# Shaping a nanobody against a Bacillota antibiotic biosynthesis monooxygenase

The target is an antibiotic biosynthesis monooxygenase from Bacillota: MIRVVATFTLKPGHVQEAVEMVRELVELTRREAGCAAYDLAQSTKDEDVLVVLEAWESQAHLDAHSASAHFTAIVPRLAALCAVPPVVDTFTQLI

The starting nanobody, numbered sequentially along its chain, is: QVKLQQSGGGLVQPGGSLRLSCAASESISDGAVYGWYRQAPGNQRELVATITGDDFTYYADSVKGRFTISRDNAKNTVYLQMNNLEPGDTAVYYCNLFEFSPSGRAKNYWGQGTQVTVSS

Modelled complex:
Amino acid sequence: MIRVVATFTLKPGHVQEAVEMVRELVELTRREAGCAAYDLAQSTKDEDVLVVLEAWESQAHLDAHSASAHFTAIVPRLAALCAVPPVVDTFTQLI
Amino acid sequence: QVKLQQSGGGLVQPGGSLRLSCAASESISDGAVYGWYRQAPGNQRELVATITGDDFTYYADSVKGRFTISRDNAKNTVYLQMNNLEPGDTAVYYCNLFEFSPSGRAKNYWGQGTQVTVSS
């Protein structure tokens, strides 16, 4: 299981726009083969910080996700609304 | 590793124009996001403009209508055309390339910075 934490630090006032972009992305991504989890969450410390919490059955499934039409149509545009470039961390699940 | 080489800054009077360039050392994927950021002395670096591989653009409110981001894929270069410059635009301008890797890792590259000074 590959776990991913993608952090998007938005410019102030753009959270609602970002949530609407990600709504369709989440719906389509959850239907992909190998998607075990794909959730958008907001930091309780900073309302302009959003994270996408992901779980993929394999690296190959994550690679296919990164090449999907819904990823390539939406994720670069979400990144373009960020005050700083997004941070993406990947993990091999141990437990 | 991608290298970003910036050019085109300088000193200009208010109302003047400058064009910044940022050349990448390698071809850039369609999933990349180019950005221009700026940092004035004593301030945090702030986003100015971004452009995606499918030409979706975003501009900070302070520069809308005055600045235009564009790219030339044949030259692996992104541009910032800055018109009607104001003293408040004085800063070091950094180009940025952000790219999602097929391995799920993000790639984040910064140019060396270009000084823009707007003064009478």

All structures here are computed, and every stated effect on binding comes from a calculated assessment of the interface rather than an experiment.

## The binder's loops around target residues P76 to L81

The first candidate carries F56->L in the binder's CDR2, and the mutation is computed to be neutral. F56 lies against target R77 and A80, whereas the smaller leucine reaches only R77. Binder F100 also loses its contact with target V88. An aromatic ring at position 56 therefore seems dispensable, but replacing it brings no gain. The starting design remains the template, the design on which the next candidate is built and against which it is judged.

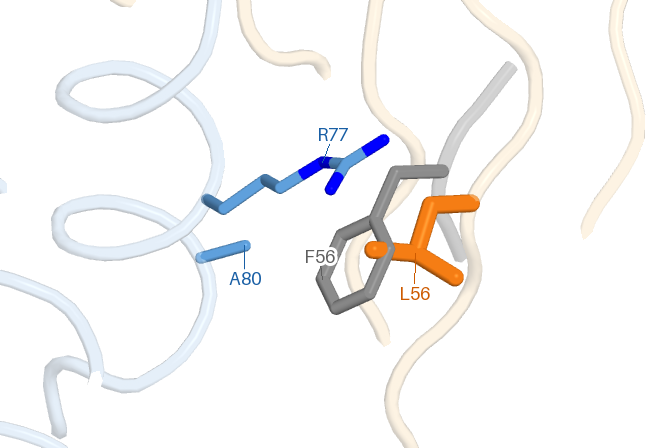
F56->L beside target R77 and A80, with the old side chain in gray, the new one in orange and the target's residues in blue. The close-ups each come from a single predicted structure, whose polar contacts are dashed; the text follows the consensus of the predictions, so the two can differ.

Combining G31->L in CDR1, T50->M in CDR2 and F98->V in CDR3 is computed to be strongly unfavorable. In the template, G31 only grazes target P76, T50 hydrogen-bonds to the backbone of target A80, and F98 covers target A79, P85 and P86. The candidate has no reliable modelled pose. Methionine lacks the threonine hydroxyl and valine offers less surface than phenylalanine, so either could contribute, but the three effects cannot be separated.

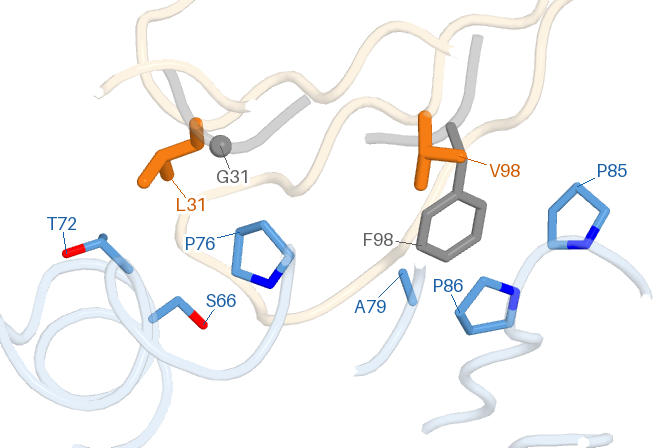
F98->V and G31->L, with target T72, P76, A79, P85 and P86.

Y58->R, in CDR2, is computed to make no appreciable difference. The tyrosine rests against target K11, H14 and L81. Arginine keeps L81 and exchanges the other contacts for a salt bridge with target E17. The new charge pair plausibly just offsets the lost ring packing, and the template keeps Y58.

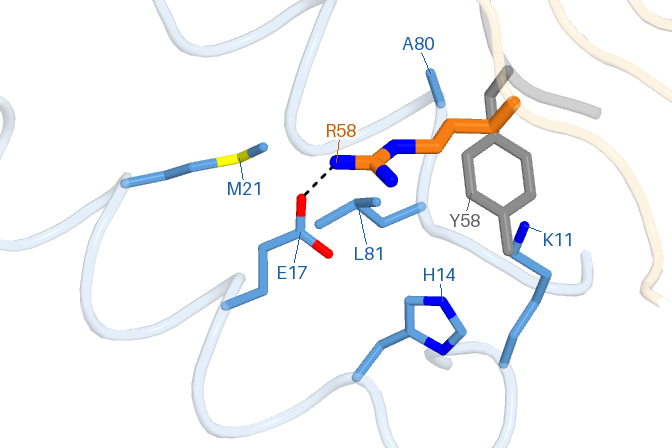
Y58->R among target K11, H14, E17 and L81.

The CDR1 pair G31->M and V33->R is computed to be unfavorable. Template V33 sits against target P76 and A80, while G31 is at the fringe of P76. The new side chains cannot be placed with confidence. A long, charged arginine may suit this small nonpolar patch poorly, although the methionine could share responsibility.

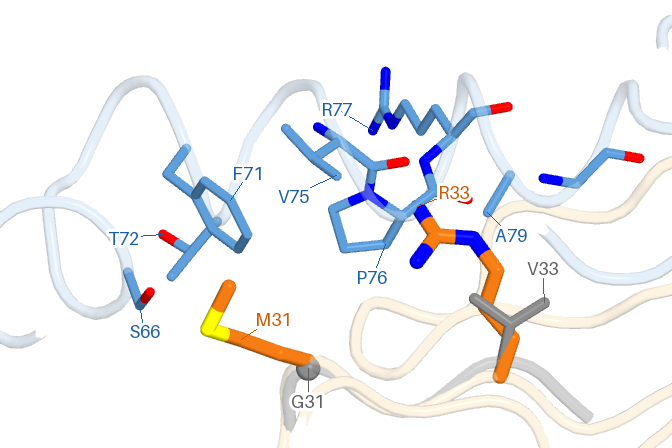
V33->R and G31->M laid onto the template's pose, near target T72, P76, R77 and A80.

## CDR3 and its surroundings

For F100->R, in CDR3, the computed effect is unfavorable. F100 nestles among target F71, V75 and V88, a hydrophobic cluster where helix and strand meet. No dependable pose emerges for the candidate, but a single mutation ties the result to this position. The likely cost is removing a ring from a nonpolar site and substituting a charge that prefers water.

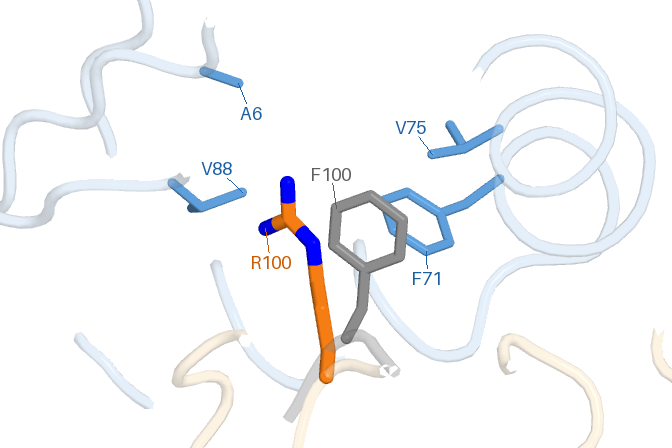
F100->R laid onto the template's pose, with target A6, F71, V75 and V88.

Further along CDR3, S103->T is computed to be neutral. Both residues hydrogen-bond to target Q59 through their own backbone. Such a bond does not directly use the side chain, which probably explains why an added methyl group matters so little. The template retains serine.

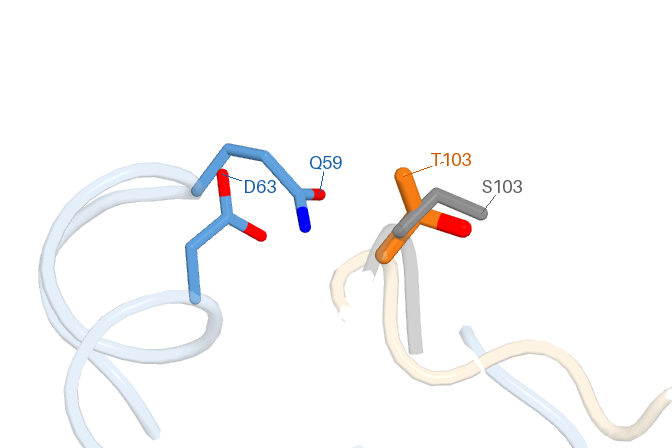
S103->T beside target Q59 and D63.

The next candidate joins Y58->R in CDR2 to F98->N and A106->G in CDR3, and it is computed to be unfavorable. Its contacts are uncertain. Because Y58->R alone is neutral, suspicion falls on the CDR3 mutations. Asparagine puts a small polar group where F98 covers target A79, P85 and P86. Glycine removes the methyl group with which A106 meets target V88, and it may also loosen the loop.

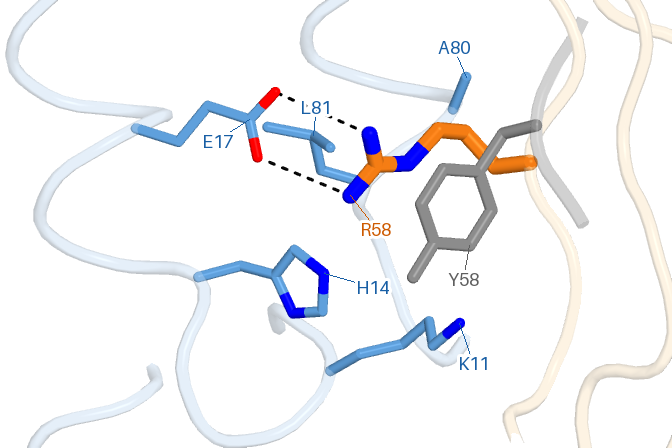
Y58->R with target K11, H14, E17, A80 and L81.

## CDR2 and CDR3 across the helix, loop and strand

Together, T52->S and Y59->R in CDR2 and N108->V in CDR3 are computed to be strongly unfavorable. In the template, T52 touches target P76, N108 touches target P85, and Y59 has no consistent partner on the target. The candidate cannot be positioned reliably. Disturbed packing at the two prolines is one possibility, but the known contacts do not explain the size of the loss.

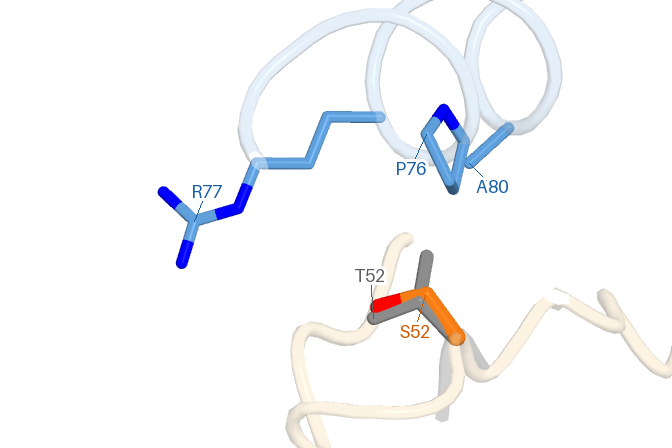
T52->S laid onto the template's pose, near target P76, R77 and A80.

A candidate with D54->L in CDR2 and S103->D and R105->D in CDR3 is computed to be unfavorable. Template D54 forms a salt bridge with target R77, which leucine cannot do. S103 bonds through its backbone to target Q59, and R105 just brushes target T90. Without a trustworthy new pose, the explanation is tentative: a charge pair is lost, and the added aspartates may be repelled by nearby target D63.

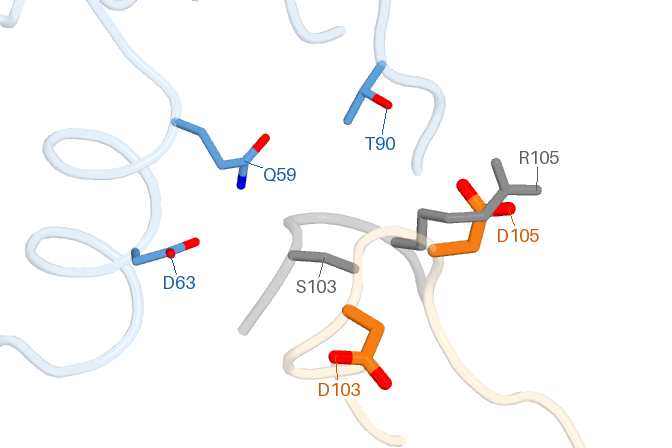
S103->D and R105->D laid onto the template's pose, with target Q59, D63 and T90.

When T52->S in CDR2 is combined with F98->Y and P102->F in CDR3, the computed result is strongly unfavorable. In the template, T52 meets target P76, F98 covers target A79, P85 and P86, and P102 makes glancing contact with target Q59 and D63. The new arrangement is unresolved. The tyrosine hydroxyl might lack a partner, or losing proline might reshape CDR3. T52->S appears in two strongly unfavorable candidates, but neither tests it alone.

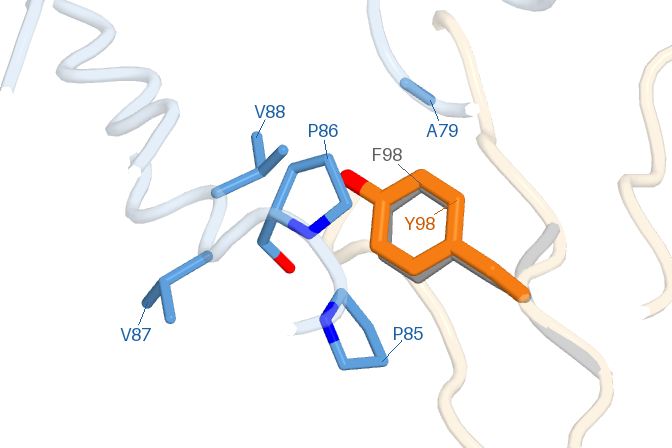
F98->Y laid onto the template's pose, beside target A79, P85, P86 and V88.

## Target K11 and the stretch from P85 to T90

Y58->N in CDR2, paired with A106->S in CDR3, is computed to be strongly favorable. Where tyrosine leans on target K11, H14 and L81, the shorter asparagine hydrogen-bonds to K11 and to the backbone of target A80 while still touching L81. S106 meets target V88, as alanine does.

Elsewhere, the backbone of binder Y59 gains a hydrogen bond to target K11, and framework Y37 reaches target V84. Binder K64 also comes close to K11, a possible repulsion. The new polar network is a plausible source of the gain, though neither mutation is isolated. Both enter the template.

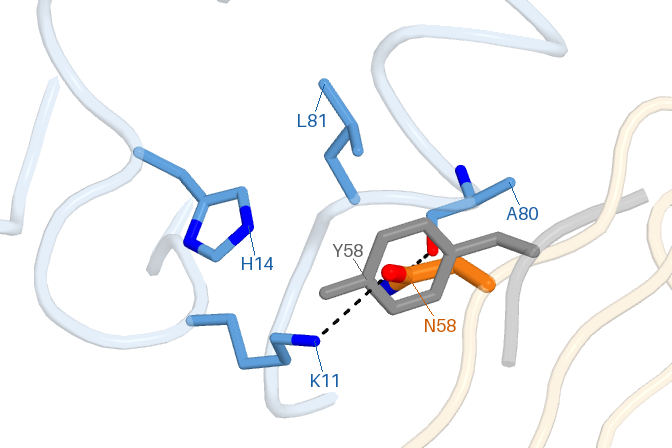
Y58->N with target K11, H14, A80 and L81.

On this template, Y34->F in CDR1 with F98->W and R105->Q in CDR3 is computed to be favorable. Position 34 has no lasting target contact before or after. F98 here touches target P85 and P86, while tryptophan also spans A79 and hydrogen-bonds to the P86 backbone. Its indole offers both a broad face and an NH donor, which may suit this patch.

Q105 touches and hydrogen-bonds to target T90, where arginine makes no stable contact. Binder S106 gains hydrogen bonds to the backbone of target V88, although binder Y37 and F100 lose target V84 and A79, respectively. The credit belongs to the set, and all three mutations are carried forward.

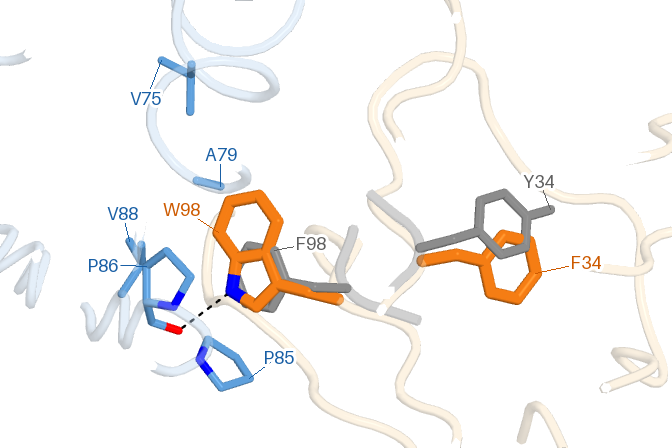
F98->W and Y34->F, with target V75, A79, P85, P86 and V88.

In CDR2, N58->Y together with Y59->E is computed to be strongly unfavorable. Tyrosine at 58 resumes its contacts with target K11, H14 and L81, but the asparagine's hydrogen bonds to K11 and A80 disappear. So does the backbone bond from position 59 to K11. Glutamate finds no regular partner, despite carrying the opposite charge to that lysine. This supports the importance of the polar network without dividing the loss between the mutations. The template is unchanged.

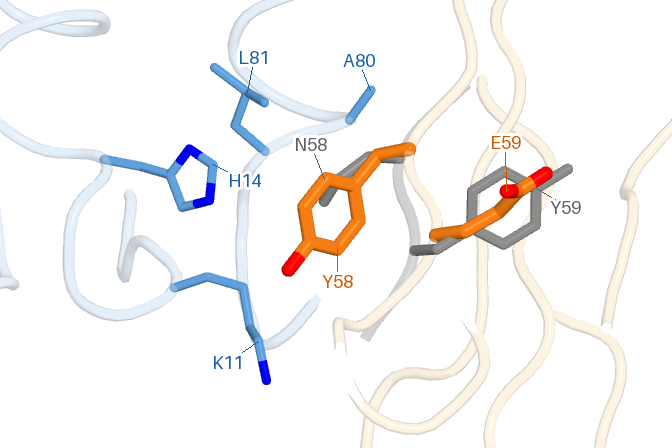
N58->Y and Y59->E near target K11, H14, A80 and L81.

## CDR1 and the helix at T72 and P76

G31->I, in CDR1, is computed to be favorable. Glycine scarcely reaches target P76, whereas isoleucine lies against both T72 and P76. The branched nonpolar side chain appears to cover helix surface that glycine leaves open, and I31 joins the template. Leucine and methionine at this position came with other mutations, so those unfavorable candidates do not show that the site rejects a larger residue.

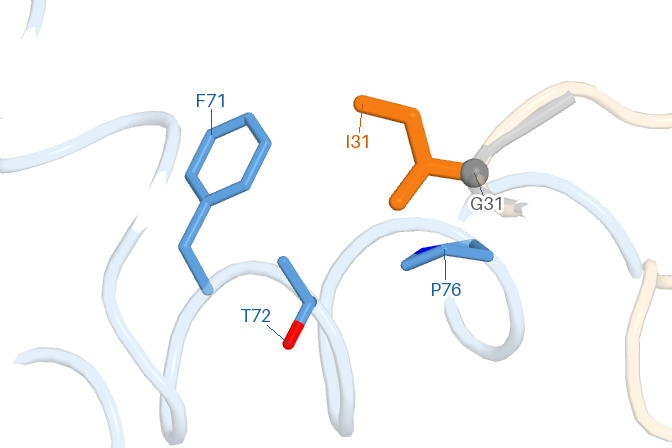
G31->I beside target F71, T72 and P76.

## CDR3 along the target strand

The computed effect of Q105->L, in CDR3, is unfavorable. Leucine still touches target T90 but cannot hydrogen-bond to it. The main-chain pairing of binder S106 with target V88 is also lost, as is the contact of binder F100 with target V75, while binder Y37 regains target V84. The glutamine amide may help hold the loop along the strand, and Q105 stays.

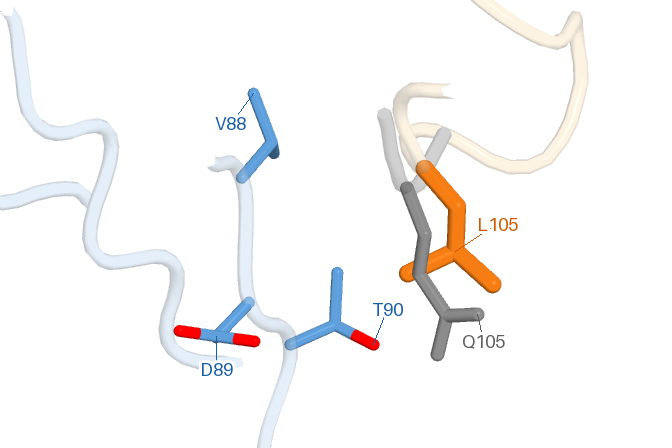
Q105->L with target V88, D89 and T90.

At the neighboring position, S106->T is computed to be strongly unfavorable. Serine hydrogen-bonds to the backbone of target P86 and V88 and also pairs its own main chain with V88. Threonine keeps only the packing against V88. Binder F100 loses target V88 and Q105 loses its packing against target T90, although Y37 again reaches target V84. Since threonine still has a hydroxyl, its extra methyl group probably obstructs the close approach these bonds need. The same substitution is neutral at position 103, so how conservative a mutation is depends on its site.

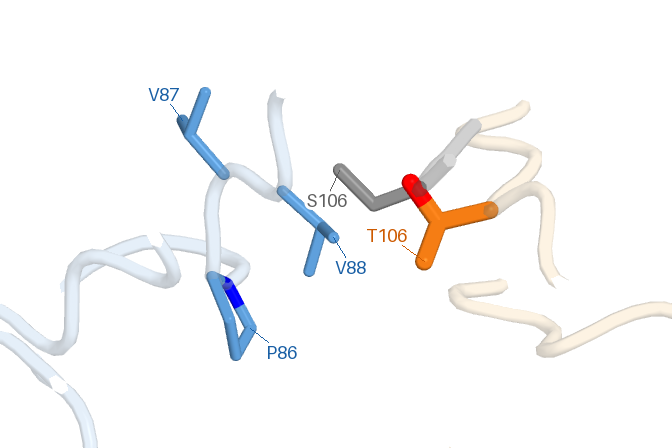
S106->T beside target P86, V87 and V88.

## The interface as a whole

The best design carries G31->I, Y34->F, Y58->N, F98->W, R105->Q and A106->S. It is computed to be far more favorable than the start, and its interface is predicted with confidence.

Its sequence is: QVKLQQSGGGLVQPGGSLRLSCAASESISDIAVFGWYRQAPGNQRELVATITGDDFTNYADSVKGRFTISRDNAKNTVYLQMNNLEPGDTAVYYCNLWEFSPSGQSKNYWGQGTQVTVSS

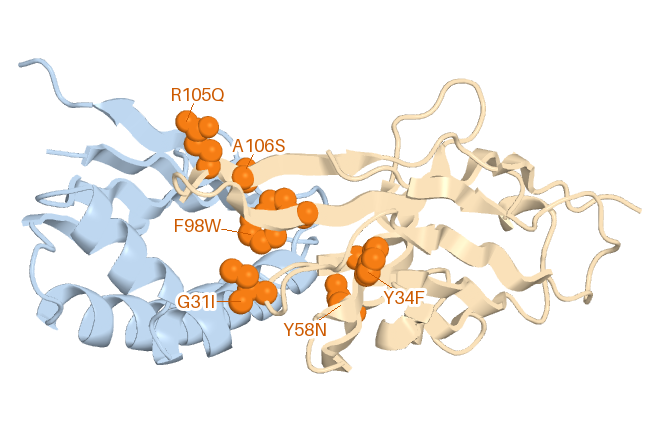
The whole final complex, with the target in pale blue, the binder in pale orange and the side chains that differ from the start as orange spheres.

The predictions favor nonpolar cover over the target's helical surface and proline loop. Binder I31 and V33 flank target P76, F100 occupies the cluster of F71, V75 and V88, and a large aromatic, W98, spans A79, P85 and P86. Binder Y37, N108 and W110 also gather around P85.

Around this packing, the predictions favor well-fitted polar groups. Binder T50 and N58 bond to the backbone of target A80, N58 and the Y59 backbone engage K11, and an acidic D54 pairs with R77. Along the strand, the preferred residues are an amide at 105 for target T90 and a small serine at 106 for the P86 and V88 backbone. In the starting design, position 56 tolerates leucine and position 103 tolerates threonine.

The clearest choices to avoid are arginine at 100, leucine at 105 and especially threonine at 106. With less certainty, because the mutations come in groups, the predictions also discourage shrinking residue 98, placing a charge at 33, or giving up the polar contacts of CDR2.